Binding a Mixed Aromatic and Charged Surface: Notes on One Minibinder

The target is a molybdenum-binding transcriptional regulator from Rhodospirillales; the chain used here may be one domain of it. The site poses a mixed chemical problem. Exposed aromatic rings offer greasy surface to cover, but arginines and a glutamate sit among them, so a binder must bury hydrophobic area without placing the wrong charge nearby. Everything said here about structure or binding comes from computation; nothing has been measured.

Target sequence: MHADLRVRFLHPSGAIGPGKIALLEAIDRTGSISAAARSLDMTFRRAWFLVETMNTAFREPVIRTSVGGREGGGAGLTALGQEVVARYRRTEEEARKVAEPHLRWLEETLKEQEADAPAGDDTAATEPPAG

Starting binder, a 94-residue minibinder: MLDLSEEEILAMSSREAQLAVINQKSSREGKRIAARKLVEEAIEAYRNADEGEREEAYEDLKFYAYVYRRRNEGSKSEEFRELYEEYLKIAESH

Folding the sequences together gives this model.
């Protein structure tokens, strides 16, 4: 089924959506910002900026790093970072259950596409404004 | 708290400085110095970039300048104001 649901938490301090959550999960999985970025086909600059943004948006850091060691140190989630991921994924899971019959209705009523149409991207809002 | 001197931070590689900015153990001042170093290096890289490199160098500068501004929010530092104005002139002409 091609019809799908995207969840974003919206707040004046920043949005939390699939892209930021995927980065947190990749850092948790790989132990490295560089490796996480590669796994998501993302530049290190972009991953670094997302990490900086998230660590300044919350009252406490969500990502911790260590200095030194092999490959320039490691990274992981703080307890707050783990909680953010867990709450997001639980919300997403429950929202998909509610949306399921409506997504099936959309799939049945929308025309089948031959070429991919790009879906909206929630990570675009994390780029710095011009000037 | 990781209490590195300005001299130690300025001697870091660019990657080490990037990591210092986001490291939870870096002091507030240490993060600010690392962010400044990144902007200064990115300005130099932009000015030295040839035609094929200029857009990528500008993207680096743009992201570092944004973080540097965020790390100096509310500051009355002349150092911050002068460096950030230098960036703004580049952004205006790019």
């Amino acid at each position: 089924m091609h019809a799908d649901l995207r969840v974003r938490f919206l707040h004046p301090s920043g949005a939390i959506g699939p892209g930021k959550i995927a980065l947190l999960e990749a850092i948790d999985r790989t132990g490295s910002i560089s490796a996480a970025a590669r796994s998501l086909d993302m530049t290190f600059r972009r991953a670094w900026f997302l990490v900086e943004t998230m660590n300044t948006a919350f009252r406490e850091p969500v990502i911790r790093t260590s200095v030194g060691g092999r490959e320039g140190g490691g990274a992981g989630l703080t307890a707050l970072g783990q909680e953010v991921v867990a709450r997001y994924r639980r919300t997403e899971e429950e929202a998909r259950k509610v949306a399921e019959p409506h997504l099936r209705w959309l799939e049945e009523t929308l025309k089948e596409q031959e070429a991919d149409a790009p879906a909206g991207d929630d990570t675009a809002a994390t780029e710095p404004p011009a000037g | 708290m990781l209490d590195l001197s300005e001299e130690e931070i300025l001697a870091m590689s660019s990657r080490e400085a990037q990591l210092a900015v986001i490291n939870q153990k870096s002091s507030r001042e240490g993060k600010r110095i690392a962010a400044r170093k990144l902007v200064e290096e990115a300005i130099e890289a932009y000015r030295n970039a040839d035609e094929g490199e200029r857009e990528e160098a500008y993207e680096d500068l743009k992201f570092y300048a944004y973080v540097y501004r965020r790390r100096n929010e509310g500051s009355k530092s002349e150092e911050f104001r002068e460096l950030y104005e230098e960036y703004l002139k580049i952004a205006e002409s790019h």

On the target, Phe44, Trp48 and Phe49 supply the aromatic surface, Arg45 and Arg46 the positive charge, and Glu52 the negative charge. A loop containing Ile63, Arg64, Thr65 and Ser66 borders them. The binder meets this site mainly with its helices 2 and 4. Each variant below is compared with the best design so far, which at the outset is the starting binder.

1. According to the prediction, the R15Q + Q18R + L88H variant binds the target far worse than the best design so far, and is not carried forward. In helix 2, binder Arg15 hydrogen-bonds to target Ser34 and lies against Phe44, while Gln18 touches Phe44 and Trp48. Leu88, in helix 5, has no lasting contact with the target. The variant's pose is too uncertain to compare contacts. One inference is that Arg18 brings positive charge towards a surface already rich in arginine, but the three replacements cannot be separated.

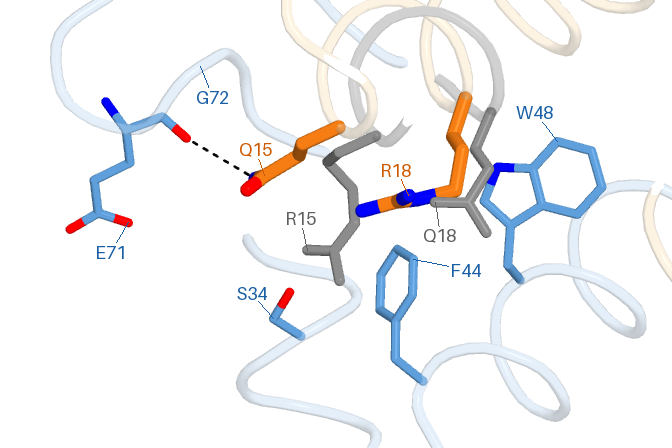
Close-up of R15Q and Q18R, with the old side chains gray, the new ones orange and the target's residues, including Ser34, Phe44 and Trp48, blue. Throughout, dashed lines are the polar contacts of just the one model drawn; the text goes by what most predictions agree on, which may be fewer bonds.

2. When L38Y + F63W + Y66F is introduced into the best design so far, predicted binding declines sharply, and the design stays as it was. Leu38, in helix 3, only grazes target Trp48. In helix 4, Phe63 rests against Arg45, Phe49 and Pro128, and Tyr66 against Phe49, Pro128 and Pro129. No reliable pose shows what the new side chains do. The added bulk of Tyr38 and Trp63 may be hard to fit, though the combination does not show which replacement matters.

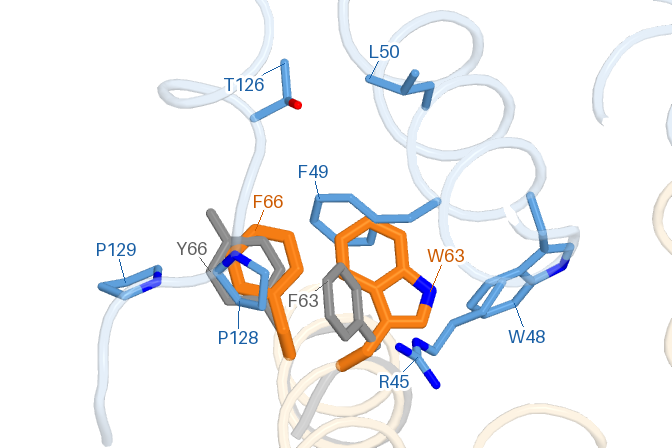
Close-up of F63W and Y66F, laid onto the earlier design's pose, with target residues including Arg45, Phe49, Pro128 and Pro129.

3. The binder with Q18I is predicted to underperform the best design so far by a large margin, so Gln18 stays. This helix 2 residue lies against target Phe44 and Trp48, and its backbone hydrogen-bonds to Trp48. The replacement's own contacts cannot be read with confidence. Isoleucine is shorter and branched, so it may fill this space poorly; that is an inference from shape alone.

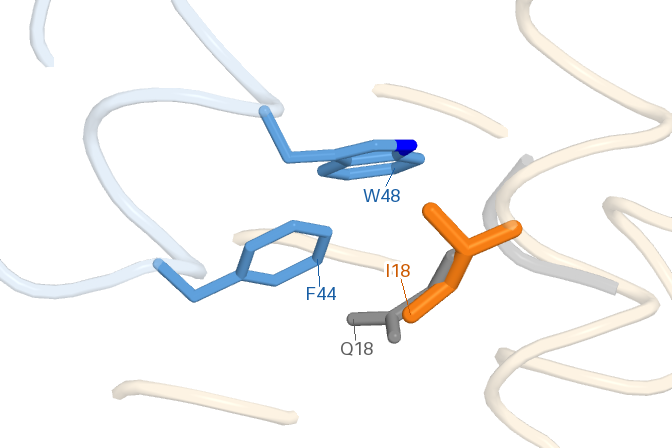
Close-up of Q18I, laid onto the earlier design's pose, with target residues Phe44 and Trp48.

4. Predicted binding to the target under F63L is improved, and the variant becomes the best design so far. In helix 4, Leu63 keeps the contacts with target Arg45 and Phe49 but gives up Pro128. Elsewhere, the backbone of binder Gln24 gains a hydrogen bond to Thr65, while Glu56 loses its salt bridge with Arg45, Arg70 loses its own with Glu52, and Tyr66 leaves Pro129. The gain therefore does not come from a longer list of contacts. A smaller hydrophobic side chain may simply fit better here.

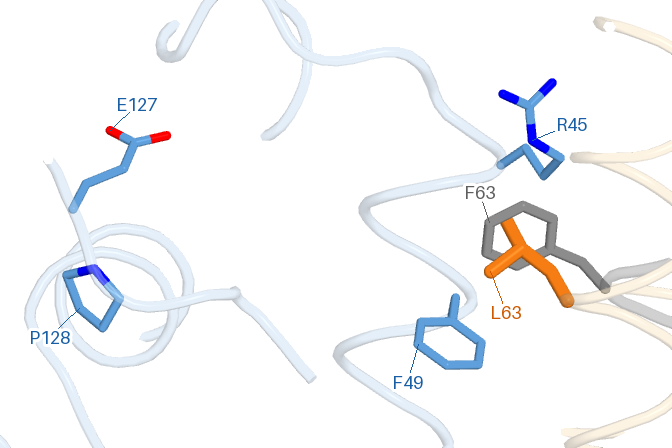
Close-up of F63L, with target residues Arg45, Phe49, Glu127 and Pro128.

5. E16W is worth a look, because it is predicted to impair binding to the target severely; Glu16 is kept. This helix 2 residue has no lasting contact with the target, so the result cannot be traced to a lost interaction. Nor does the variant give a dependable pose. Tryptophan replaces a charged side chain with a large, mostly hydrophobic one, and its bulk may disturb the surroundings.

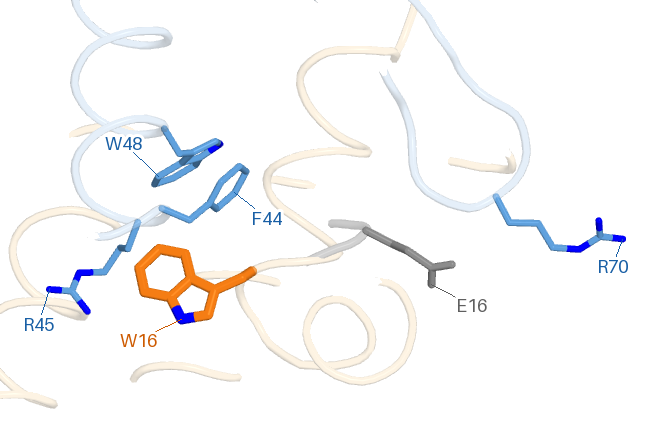
Close-up of E16W, laid onto the earlier design's pose, with target residues Phe44, Arg45, Trp48 and Arg70.

6. According to the prediction, the L2Q + V21I variant binds the target about as well as the best design so far, which is retained. Leu2, in a loop, touches target Val67, and Gln2 loses that contact. In helix 2, Ile21 keeps Val21's place against Trp48 and also reaches Glu52. Meanwhile Gln24 loses its contact with Arg64 and its backbone hydrogen bond to Thr65. Small gains and losses may cancel, but the pair cannot show that either replacement is neutral alone.

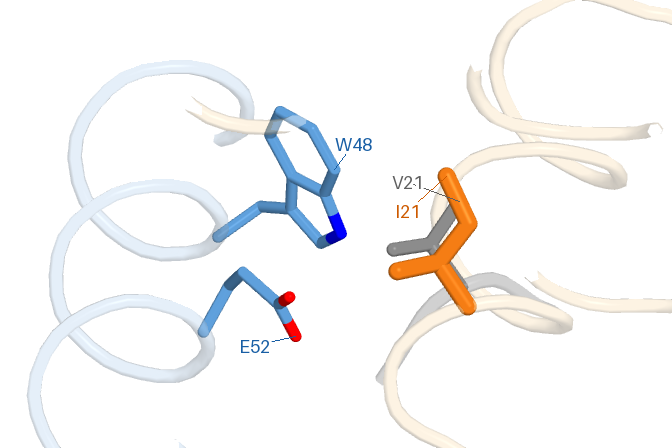
Close-up of V21I, with target residues Trp48 and Glu52.

7. When L63M + Y66L is introduced into the best design so far, predicted binding improves, and both replacements are carried forward. In helix 4, Met63 keeps Leu63's contacts with target Arg45 and Phe49, and Leu66 keeps Tyr66's contact with Phe49. Nearby, binder Arg70 regains a salt bridge with Glu52 and exchanges a hydrogen bond to Thr56 for one to Thr53. That restored pairing of opposite charges may contribute, but the gain belongs to the pair of replacements as tested.

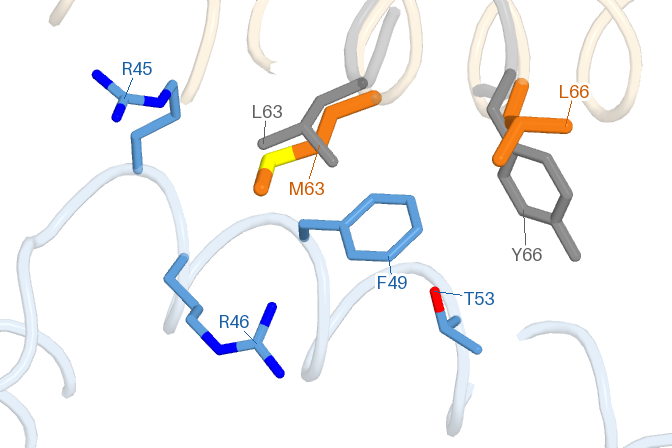
Close-up of L63M and Y66L, with target residues Arg45, Arg46, Phe49 and Thr53.

8. The binder with M63N + L66F is predicted to fall far short of the best design so far, and neither replacement is kept. Asn63 still touches target Phe49 but loses Arg45. Phe66 holds on to Phe49 and adds Thr53 and Ala130. Binder Arg70 loses its salt bridge with Glu52, hydrogen-bonding instead to the backbones of Ser13 and Thr53, and Gln24 loses its side-chain hydrogen bonds to the backbones of Ile63 and Thr65. The lost charge pairing is a plausible part of the decline, whichever replacement causes it.

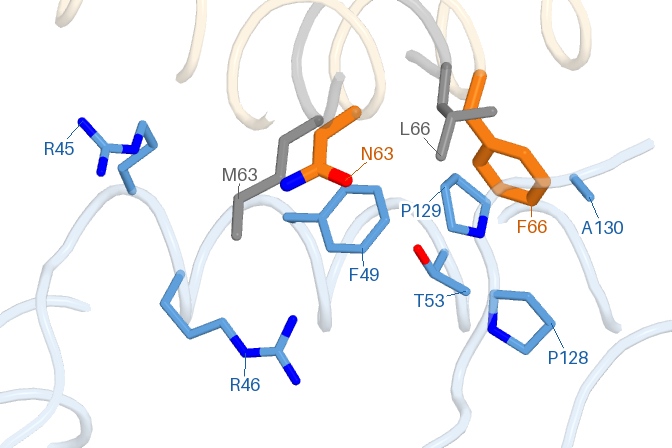
Close-up of M63N and L66F, with target residues including Arg45, Phe49, Thr53 and Ala130.

9. Predicted binding to the target under I22V + R71E is strongly impaired, so Ile22 and Arg71 remain. In helix 2, Val22 keeps the contacts with target Trp48 and Glu52, adds Val51, and preserves the backbone hydrogen bond to Thr65. In helix 4, Arg71 forms a salt bridge with Glu52, whereas Glu71 puts a second negative charge close to it. Repulsion between those like charges is the likelier reason, though the replacements are not tested separately.

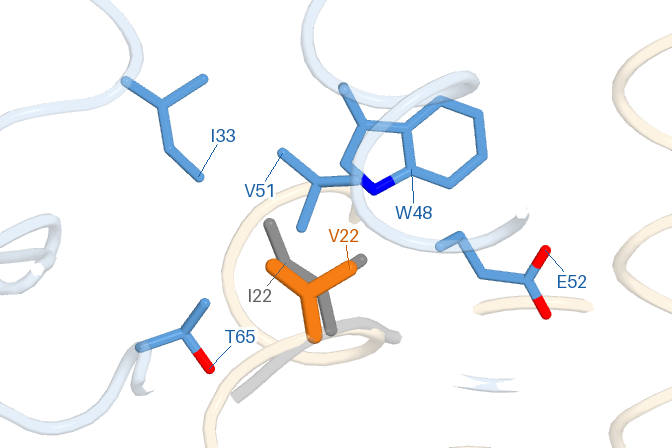
Close-up of I22V, with target residues Ile33, Trp48, Val51, Glu52 and Thr65.

10. R15D + N23L + R70L is worth a look, because it is predicted to impair binding to the target severely; none of it is carried forward. Arg15, in helix 2, lies against target Phe44, and loop residue Asn23 lightly touches Thr65 and Ser66. In helix 4, binder Arg70 pairs with Glu52 and hydrogen-bonds to Thr53. The new pose is unreliable. Leucine at position 70 cannot supply the positive charge that Glu52 attracts, which may matter, but the other two replacements could also contribute.

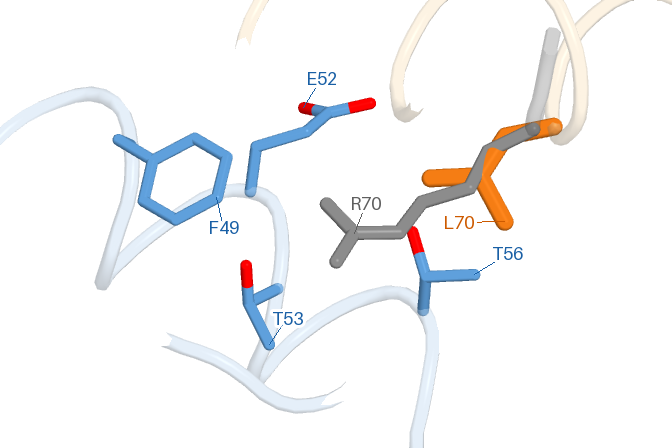
Close-up of R70L, with target residues Phe49, Glu52, Thr53 and Thr56.

11. According to the prediction, the E56D variant binds the target about as well as the best design so far, and Glu56 stays. At this stage Glu56, in helix 4, makes no lasting contact with the target, and neither does Asp56. The replacement keeps the negative charge and shortens the side chain only slightly, so a neutral outcome is unsurprising.

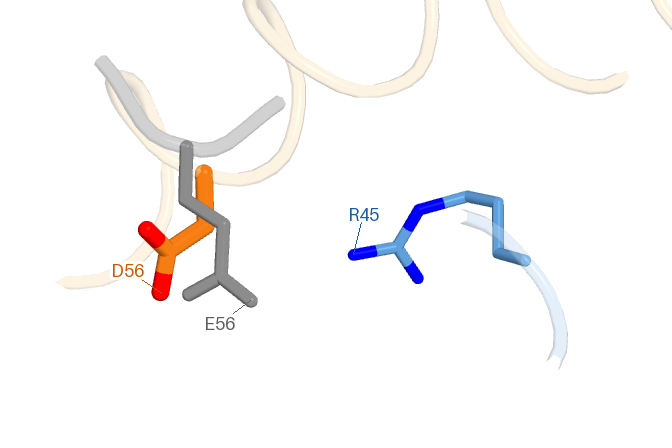
Close-up of E56D, with target residue Arg45.

12. When Y64K is introduced into the best design so far, predicted binding declines plainly, and Tyr64 is retained. This helix 4 residue touches both target Arg45 and Trp48; Lys64 keeps only Trp48. Some contacts appear elsewhere, including a salt bridge from binder Glu56 to Arg45, while Gln24 loses a side-chain hydrogen bond to the backbone of Thr65. Lysine's positive charge is probably a poor neighbor for Arg45, and the new contacts do not make up for it.

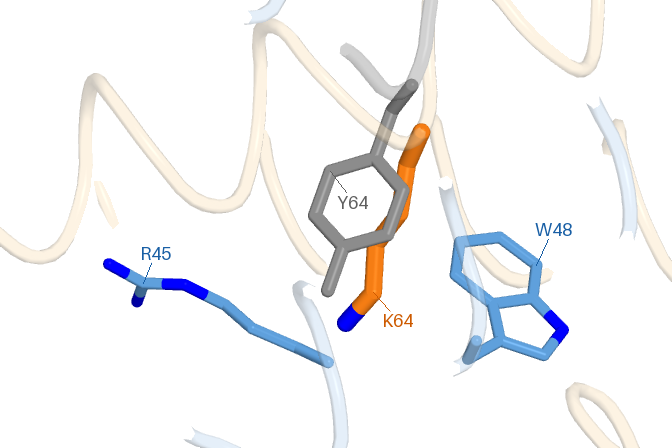
Close-up of Y64K, with target residues Arg45 and Trp48.

13. The binder with I22K + K25S + M63N is predicted to underperform the best design so far by a wide margin, which leaves all three positions unchanged. In helix 2, Ile22 lies against target Trp48 and Glu52. Lys25, in a loop, meets Ser66, and Met63, in helix 4, covers parts of Arg45 and Phe49. No dependable pose shows their replacements at work. Putting charged lysine where a hydrophobic chain meets tryptophan may be costly, but the result cannot be assigned to one position.

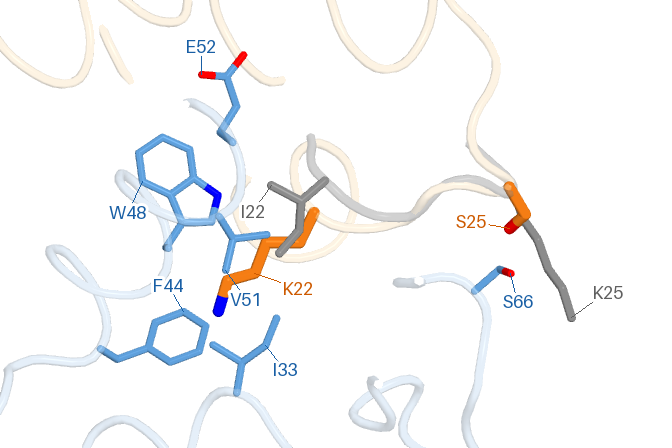
Close-up of I22K and K25S, laid onto the earlier design's pose, with target residues including Trp48, Glu52 and Ser66.

14. Predicted binding to the target under L19I is essentially preserved, and the best design so far keeps Leu19. In helix 2, Leu19 touches target Phe44, while Ile19 shifts to target Arg70, Glu71 and Gly72. The two side chains are similar in size and both hydrophobic, so this spot may tolerate either, even with different neighbors.

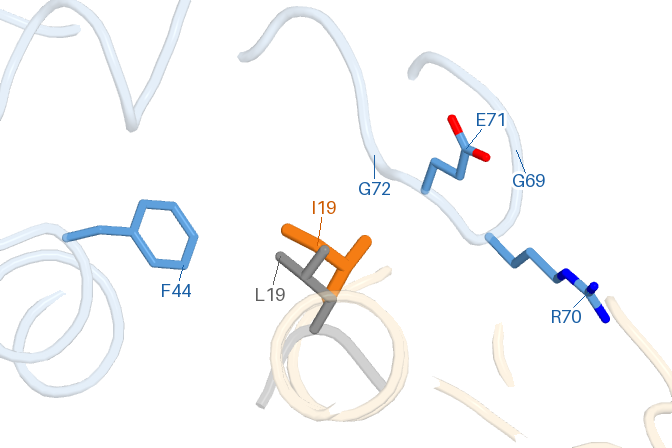
Close-up of L19I, with target residues Phe44, Gly69, Arg70, Glu71 and Gly72.

15. Q18M + G30L + D60A is worth a look, because it is predicted to improve binding to the target; all three replacements enter the best design so far. In helix 2, Met18 keeps the contacts with target Phe44 and Trp48, adds Arg45, and retains the backbone hydrogen bond to Trp48. Position 30, in helix 3, has no lasting target contact before or after. In helix 4, Ala60 still touches Arg45 but lacks Asp60's salt bridge. Met18's hydrophobic side chain may suit the aromatic surface, though the improvement belongs to the set.

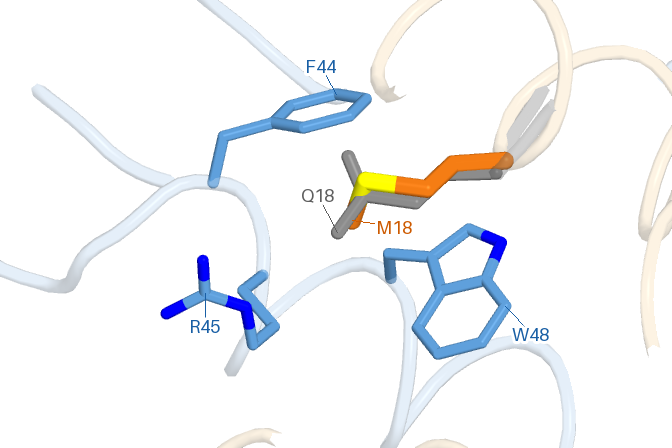
Close-up of Q18M, with target residues Phe44, Arg45 and Trp48.

16. According to the prediction, the M63W variant binds the target far worse than the best design so far, and Met63 stays. In helix 4, Trp63 still touches the same target residues as Met63: Arg45, Arg46 and Phe49. Elsewhere, Gln24 loses its contact with Thr65 and its backbone hydrogen bond there. The local contacts do not explain so large a decline; tryptophan's size may force an unfavorable adjustment.

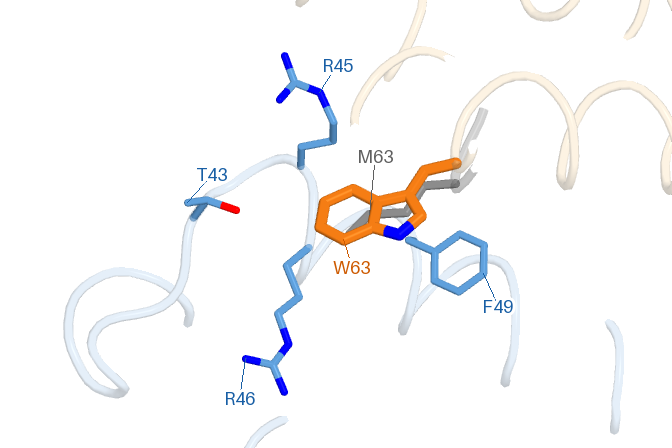
Close-up of M63W, with target residues Thr43, Arg45, Arg46 and Phe49.

17. When R71Q is introduced into the best design so far, predicted binding holds about steady, and Arg71 is kept. In helix 4, Arg71 has a salt bridge with target Glu52; Gln71 replaces it with a hydrogen bond. A neutral polar side chain can still interact with the glutamate, which may be enough at this position.

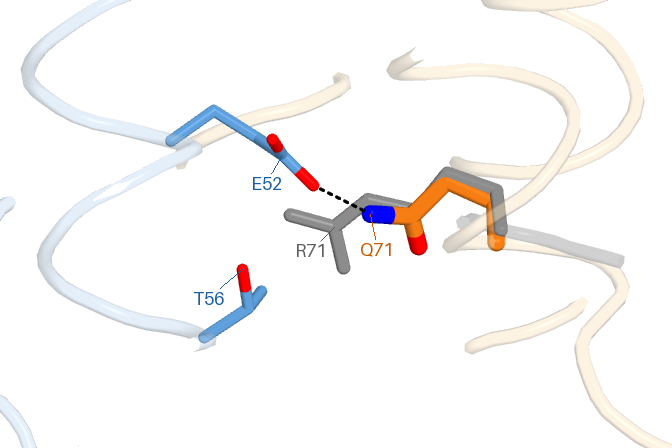
Close-up of R71Q, with target residues Glu52 and Thr56.

18. The binder with L66D + R70Y is predicted to underperform the best design so far, and neither replacement is adopted. In helix 4, Asp66 still touches target Phe49. Tyr70 loses binder Arg70's salt bridge with Glu52 and hydrogen bond to Thr53, leaving only slight contact with Thr53 and Thr56. Loss of the positive charge facing Glu52 may contribute, but Asp66 also puts a charge beside an aromatic ring, and the two effects are not separated.

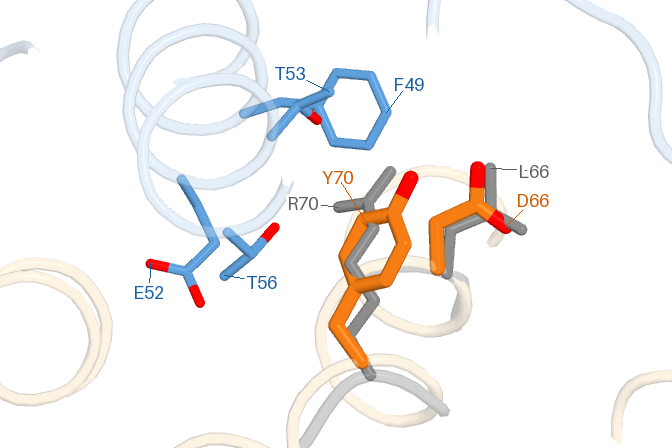
Close-up of L66D and R70Y, with target residues Phe49, Glu52, Thr53 and Thr56.

The overall best is the variant from paragraph 15. Relative to the starting binder it carries Q18M + G30L + D60A + F63M + Y66L, and its predicted binding is far better.

Final binder: MLDLSEEEILAMSSREAMLAVINQKSSRELKRIAARKLVEEAIEAYRNADEGEREEAYEALKMYALVYRRRNEGSKSEEFRELYEEYLKIAESH

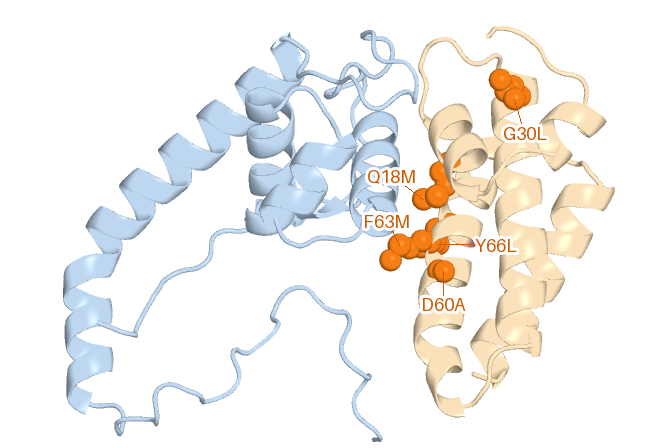
The whole final complex, with the target pale blue, the binder pale orange and the side chains that differ from the start shown as orange spheres.

What does this target want from a binder? The predictions favor hydrophobic cover over target Phe44, Trp48 and Phe49, with positive charge kept for Glu52. At binder position 63, medium-sized hydrophobic side chains do well: leucine improves on phenylalanine by itself, and methionine does so alongside Y66L. Tryptophan there is harmful alone, and asparagine appears only in failing combinations. Leucine at position 66 belongs to a successful pair, but its separate value is unknown.

On helix 2, position 18 favors methionine within a successful set, while isoleucine fails alone; being hydrophobic is not sufficient. Ile22 covers Trp48, and its replacements fail only in company, so its importance is likely rather than shown. Tyr64 is better supported, since lysine alone weakens predicted binding beside Arg45.

Arg70 is worth keeping opposite Glu52, though both tests of its loss include other replacements. At position 71, arginine or glutamine serves, while glutamate is a risk. More polar contacts are not always better: the set containing D60A improves despite losing a salt bridge. Finally, avoid unneeded bulk even away from the contacts, as E16W warns, and test combined replacements singly before trusting any one of them.